The starting design was a 126-residue nanobody directed at a RusA family crossover junction endodeoxyribonuclease from Clostridia. It sat with its CDR3 loop along a strand of the target, while CDR2 made smaller contacts nearby. Every structure and binding outcome described here was computed, and nothing was measured.

Target sequence: MAKFKPSEPYKSGVRLITKWCFPRGKHQDGEYRTTKPDTDNLQKMLKDCMTALGFWSDDAFVASEICEKFWAEVSGIYIKVEML

Starting nanobody sequence: QVQLVESGGGLVQAGDSLRLSCAASGRTVSDLDMAWFRQAPGKEREFVAAILSIGDSIYYADSVRGRFTISKDNAKNTVNLRMNSLKSEDTAIYYCAADDGIRIGAATFQDFYAYWGQGTQVTVSS

Modelled complex:
């Protein structure tokens, strides 16, 4: 995460786009995950981390969030920050 | 903003090799996650291979592992797919895809890539 932060903290509103990918087992790659963990818990954890790393001075700058959970062949996370 | 152009497709026989190339413009390939997908007639588009900007992490679909090799050429600003030991099942339109978001894993789902080429046809006859 630190490697991808901007050289200056974001100082205007941003949209945070996240896609959380969990090992699929019997599910299809790209199928929405509708079981725990909850999206709000994932986003709080991530935003706390990003604030601590200096992406923004306060996560209040995140004016827009799109958070999705998926079952996936290759687990992981996708993160994009768009300036508003 | 990012444009992708595939080349290198064609008609070959089973057992042959082909090399696909995807030229990127607008951004350097070192800053992009790059992937190949393919779509056979009557089937949904499927993941083939990816090379991510983070750590040059590489992922392959099981059906191509050991036969296909993905690589970047920073000097030419291309991503390449060397396809060896081609089978009739490899017949498809091959699409180059890219994205400038941050990714760790999560390489295989097509909706995670914002930029797409027009595709190049690969036909493998037996």
């Amino acid at each position: 995460m630190a490697k991808f932060k901007p050289s200056e903290p974001y100082k205007s509103g941003v949209r945070l786009i996240t896609k959380w990918c969990f090992p699929r087992g019997k599910h299809q790659d790209g199928e929405y995950r509708t079981t725990k963990p909850d999206t709000d818990n994932l986003q709080k954890m991530l935003k706390d981390c990003m604030t601590a790393l200096g992406f923004w001075s306060d996560d209040a700058f995140v004016a827009s969030e799109i958070c999705e959970k998926f079952w996936a062949e290759v687990s992981g996370i996708y993160i994009k920050v768009e300036m508003l | 903003q990012v444009q992708l152009v595939e080349s290198g497709g064609g008609l070959v026989q089973a057992g042959d090799s082909l090399r696909l190339s995807c030229a990127a413009s607008g951004r350097t390939v070192s800053d992009l996650d790059m992937a190949w997908f393919r779509q056979a007639p009557g089937k949904e588009r499927e993941f083939v291979a990816a090379i991510l900007s983070i750590g040059d992490s590489i992922y392959y679909a099981d059906s191509v592992r050991g036969r296909f090799t993905i690589s970047k050429d920073n000097a030419k600003n291309t991503v390449n797919l060397r396809m060896n030991s081609l089978k009739s099942e490899d017949t498809a339109i091959y699409y180059c895809a890219a994205d400038d978001g941050i990714r760790i894993g999560a390489a295989t789902f097509q909706d995670f890539y914002a930029y797409w080429g027009q595709g190049t046809q690969v036909t493998v006859s037996s």

Residues are numbered sequentially along each chain, without an antibody numbering scheme. In CDR3, Ile102 and Ile104 formed backbone hydrogen bonds with target Ile79 and Ile77, and Ala106 did so with target Val74 and Ser75. Binder Asp99 hydrogen-bonded to target Tyr78, Asp100 formed a salt bridge with target Lys80, and Phe112 lay against target Lys19, Cys21 and Phe70. This nanobody served as the initial working design, against which a mutant would be judged.

The mutant carrying Ile104→Arg and Ala107→Gln, both in CDR3, was predicted to lose a great deal of affinity. Ile104 had paired with the target strand and Ala107 had grazed target Val74, but the mutant could not be placed with confidence. Long polar side chains may have fitted poorly here, though neither mutation could be blamed individually. Both were dropped.

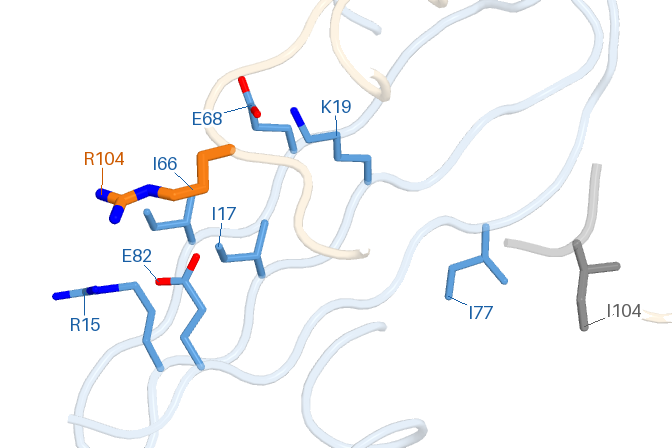
Ile104→Arg, overlaid on the earlier design's pose near target Lys19, Glu68 and Ile77, with the old side chain gray, the new one orange and target residues blue. These views use one predicted model apiece and draw its polar contacts as dashes; some don't hold up in repeat predictions, and the text doesn't count them.

Ala107→Pro on its own raised the predicted affinity. Where alanine had hardly reached target Val74, proline rested against it, and binder Phe109 gained contact with target Cys21 and Ala72. The hydrogen bonds from binder Ala106 to target Val74 and from binder Thr108 to target Asp29 were lost. Proline restricts the backbone, so it may have held the loop in a useful shape while adding nonpolar contact. It entered the working design.

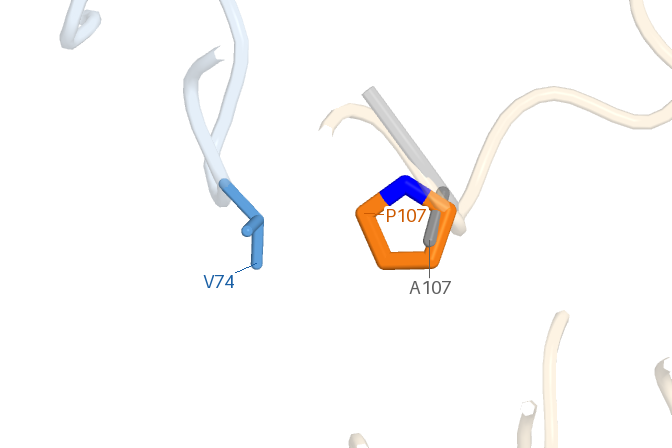
Ala107→Pro beside target Val74.

For Phe109→Ile, in CDR3, the computed result was a gain. The aromatic ring had spread over target Cys21, Asp29, Gly30 and Ala72, whereas isoleucine met only Gly30. However, the hydrogen bonds lost on adding proline returned, suggesting that a smaller side chain let the neighboring residues settle better. Ile109 was carried forward.

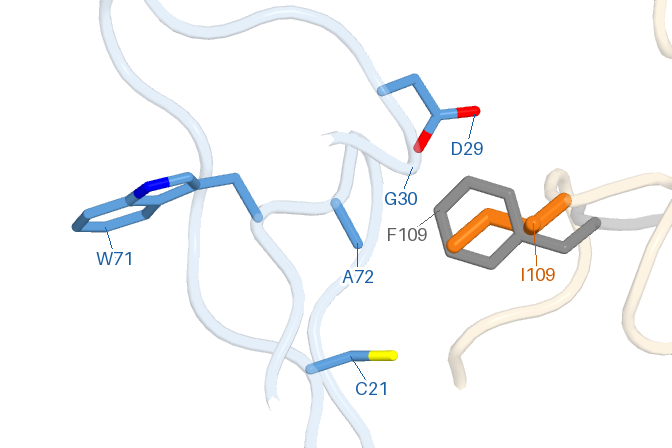
Phe109→Ile among target Cys21, Asp29, Gly30 and Ala72.

The variant combining Ile54→Phe in CDR2 with Arg103→Met in CDR3 gained predicted affinity. Each position kept its partner, target Phe4 and Tyr78 respectively. Binder Ile104 now also packed against target Ile77, and binder Phe112 against Tyr78, although the Ala106 bond to target Val74 disappeared again. Methionine offers an aromatic ring a flexible, uncharged surface, and phenylalanine can nestle against another ring, so either could have helped. Both joined the working design.

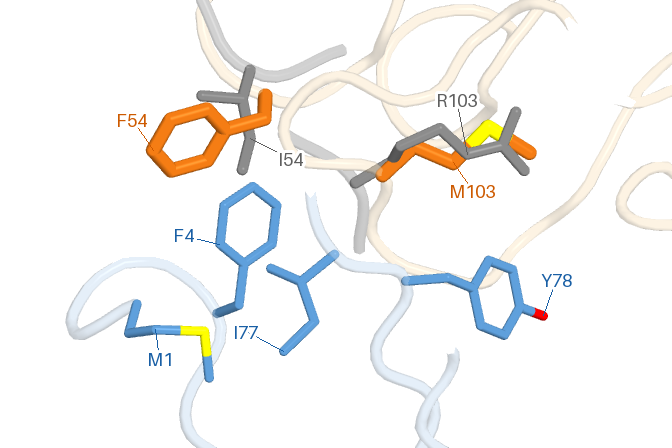
Ile54→Phe and Arg103→Met with target Phe4 and Tyr78.

Together, the CDR3 mutations Gly101→Ser and Gly105→Asn sharply lowered the modelled affinity. Gly101 had skimmed target Tyr78, Ile79 and Lys80, and Gly105 had skimmed target Ser75 and Gly76. No reliable pose emerged for the mutant. Glycine permits close approach and unusual backbone angles, and either property might have mattered at either site. The glycines stayed.

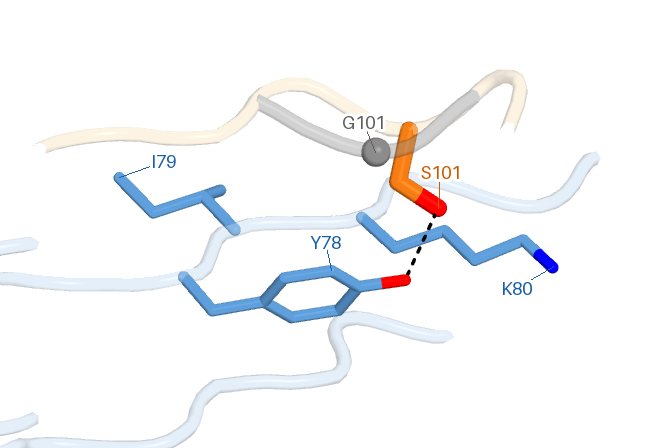
Gly101→Ser near target Tyr78, Ile79 and Lys80.

The prediction for Gly55→Asp was essentially no change. This CDR2 position made no lasting contact with the target as either residue, so the added charge apparently found no partner. It was not adopted.

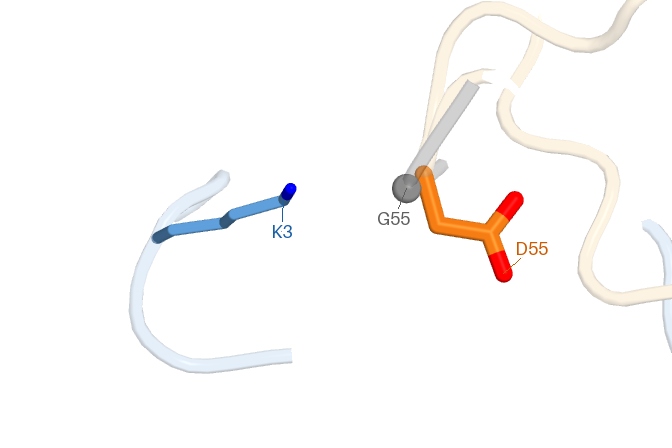
Gly55→Asp near target Lys3.

The Asp33→Asn mutant, altered in CDR1, kept about the same predicted affinity. Neither side chain engaged the target steadily, and a new contact between binder Ile102 and target Ile79 brought no evident benefit. The working design retained aspartate.

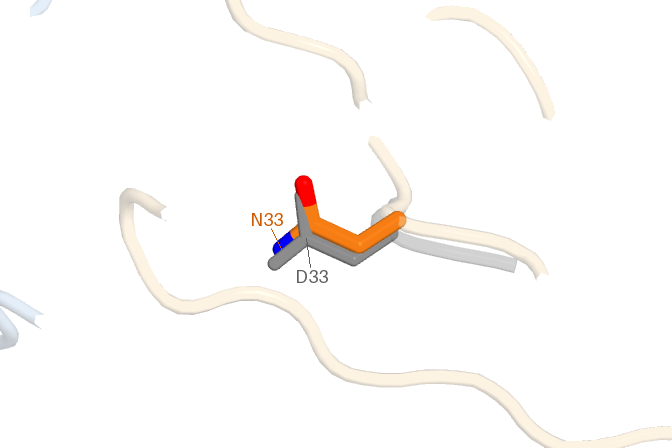
Asp33→Asn, with no target residue close enough to be drawn.

Pro107→Ile lowered the computed affinity. Isoleucine still leaned on target Val74, and binder Ala106 even regained its bond to that residue, so the contacts did not explain the loss. Since proline had now outperformed both a smaller and a larger nonpolar residue, its backbone constraint was the likelier advantage. Proline remained.

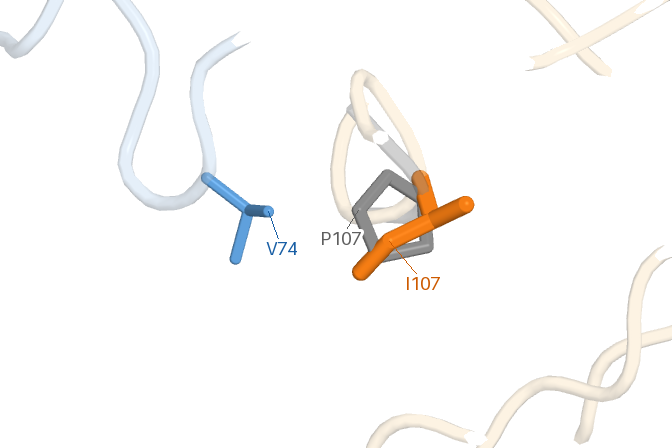
Pro107→Ile beside target Val74.

With Phe54→Leu, the predicted binding was about unchanged. Leucine took over the contact with target Phe4, implying that an aromatic ring was not required at this CDR2 position. The working design kept Phe54.

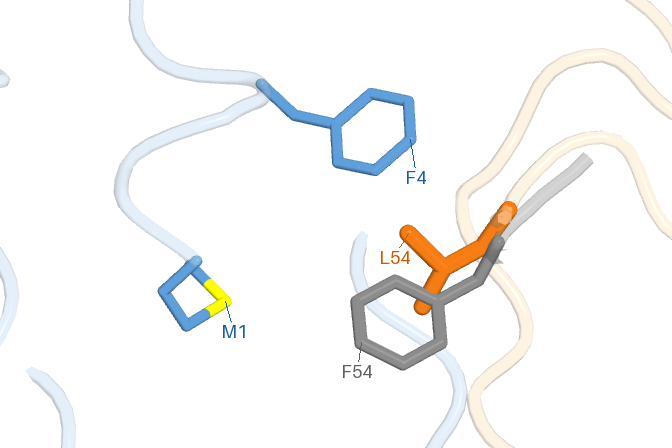
Phe54→Leu near target Met1 and Phe4.

The reversion Ile109→Phe was predicted to lose affinity. The ring again covered target Cys21, Asp29, Gly30 and Ala72, but binder Thr108 lost its hydrogen bond to Asp29, and binder Ile104 lost its packing against target Ile77. As in the earlier comparison, broader contact at position 109 seemed to come at the expense of the surrounding loop. Isoleucine was retained.

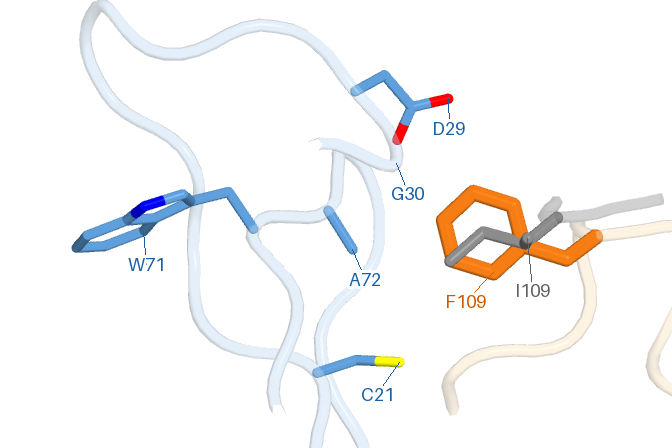
Ile109→Phe among target Cys21, Asp29, Gly30 and Ala72.

Asp56→Gly in CDR2, made together with Gly101→Ala, left the modelled affinity roughly where it was. Position 56 had no stable contact before or after. Alanine turned the glancing approach of Gly101 into packing against target Tyr78 and Lys80, and binder Asp99 gained a salt bridge to Lys80. A methyl group apparently fitted, but the pair offered no net advantage and was set aside.

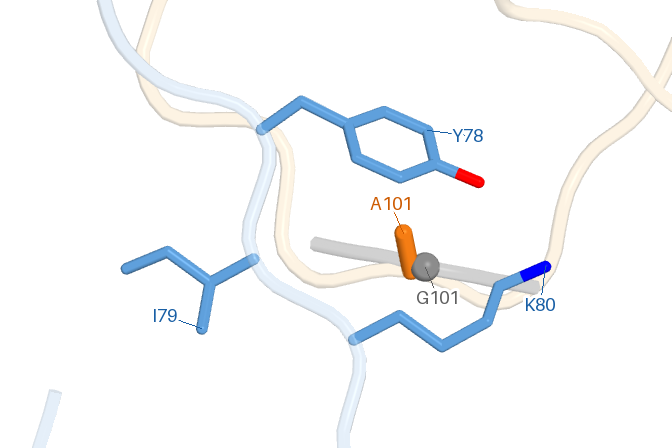
Gly101→Ala against target Tyr78 and Lys80.

For Gly101→Leu, the computed outcome was a large loss. Glycine had lain just beside the target strand, and with leucine the complex had no trustworthy pose. Given that alanine had been accommodated, the simplest inference was that the gap was too narrow for a bulky side chain. Gly101 stayed.

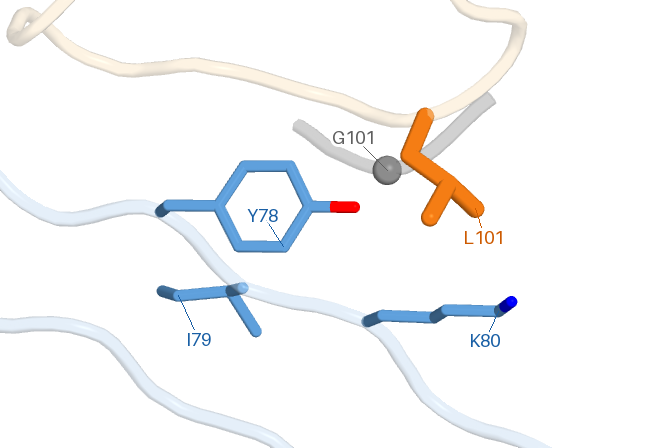
Gly101→Leu near target Tyr78, Ile79 and Lys80.

The Phe54→Ser variant held on to roughly the same predicted affinity. Even small, polar serine touched target Phe4, so position 54 appeared undemanding. That hinted that Met103 had supplied the earlier joint gain, although it was never tested alone. Serine was not carried forward.

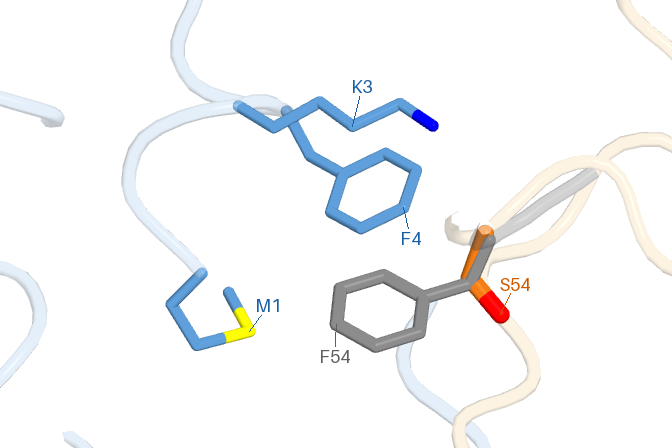
Phe54→Ser near target Met1, Lys3 and Phe4.

Tyr59→Lys, in CDR2, reduced the expected affinity. Both residues contacted target Val74, so no partner was lost. A broad aromatic ring probably covered the nonpolar valine better than a flexible chain with a charged tip. Tyrosine was kept.

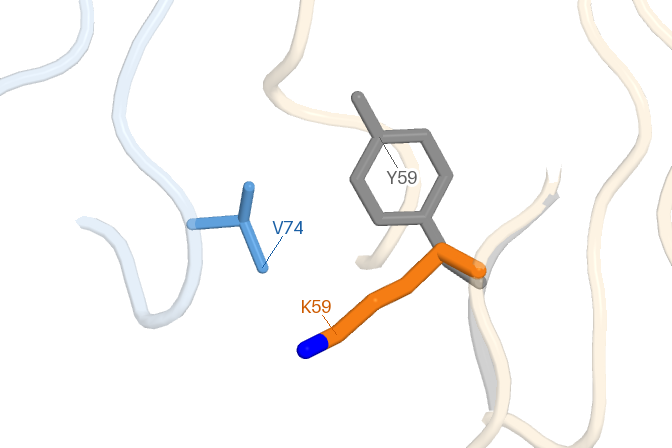
Tyr59→Lys beside target Val74.

The prediction for Thr108→His, in CDR3, was a loss. Histidine preserved the hydrogen bond to target Asp29 and added packing against target Glu73 and Val74. Meanwhile, binder Ile109 came away from target Gly30, and binder Ile104 stopped packing against target Ile77. The larger ring may have nudged the loop out of position, and Thr108 remained.

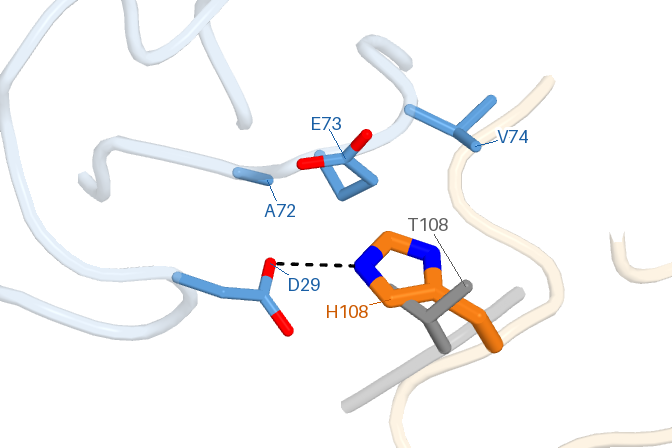
Thr108→His among target Asp29, Glu73 and Val74.

The mutant with Ala106→Leu and Asp111→Phe, both in CDR3, lost predicted affinity. Leucine kept alanine's contacts with target Cys21 and Gly76 and reached target Ile77 and Tyr78, but gave up the backbone hydrogen bond to target Ser75. Position 111 exchanged a faint touch on target Lys19 for packing against target Gly30 and Phe70. Added bulk may have disturbed the backbone pairing, though the two effects could not be separated. Neither mutation was kept.

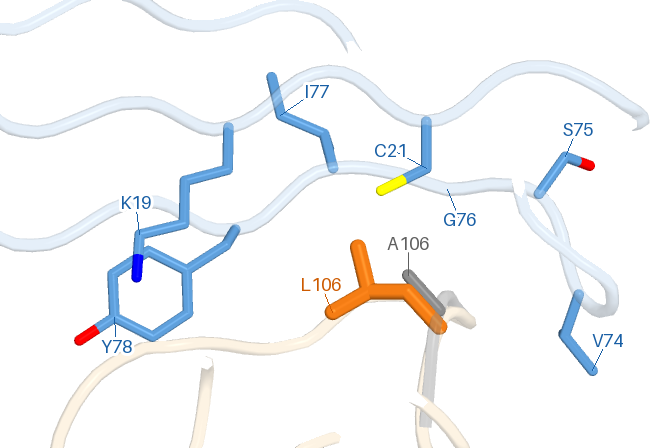
Ala106→Leu near target Cys21, Ser75, Gly76, Ile77 and Tyr78.

Ile102→Phe combined with Met103→Gly cut the computed affinity severely. Phenylalanine maintained the contact with target Phe4 and the backbone bond to target Ile79, and added packing against target Met1 and Ile79. Glycine, however, scarcely touched target Tyr78, which methionine had covered. Losing that cover and loosening the paired backbone was a plausible cause, but a contribution from Phe102 could not be excluded. Both were rejected.

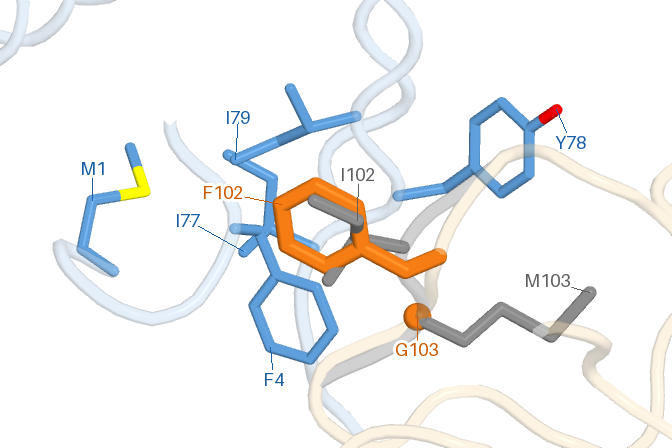
Ile102→Phe and Met103→Gly near target Phe4, Tyr78 and Ile79.

The best design overall therefore carried Ile54→Phe, Arg103→Met, Ala107→Pro and Phe109→Ile. It was predicted to bind far better than the starting nanobody, with moderate confidence in the modelled interface.

Final nanobody sequence: QVQLVESGGGLVQAGDSLRLSCAASGRTVSDLDMAWFRQAPGKEREFVAAILSFGDSIYYADSVRGRFTISKDNAKNTVNLRMNSLKSEDTAIYYCAADDGIMIGAPTIQDFYAYWGQGTQVTVSS

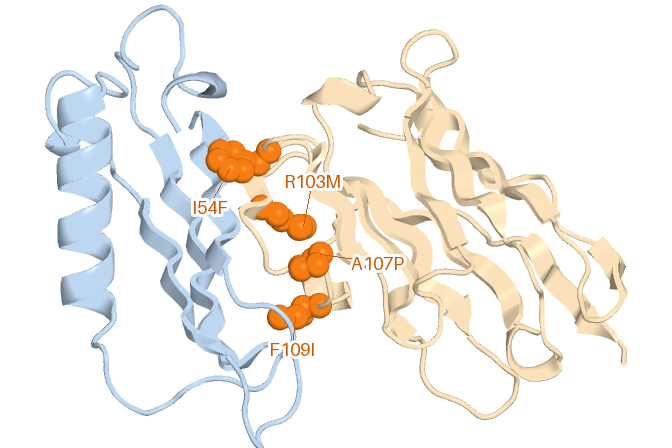
The whole final complex, with the target pale blue, the binder pale orange and the side chains that differ from the start shown as orange spheres.

For this target, the predictions favored a CDR3 whose backbone paired with target Ser75, Ile77 and Ile79 through binder Ala106, Ile104 and Ile102. Around that core, the best model placed Met103, Asp99 and Phe112 against target Tyr78 and Asp100 opposite target Lys80, although the aspartates and Phe112 were never varied. The predictions preferred proline at binder position 107 and tyrosine at 59 against target Val74, a compact threonine at 108 bonding to target Asp29, and isoleucine over phenylalanine at 109. Binder positions 33, 54, 55 and 56 tolerated the changes tried.

The predictions argued against bulk at binder position 101, where glycine or alanine fitted, and against larger rings at 108 and 109. On the weaker evidence of paired mutations, they also discouraged enlarging Gly105 or Ala106, putting a charge at 104, or removing the side chain at 103. Extra contacts repeatedly failed to improve predicted binding, and side chains that let the loop lie snugly along the target strand appeared to serve best.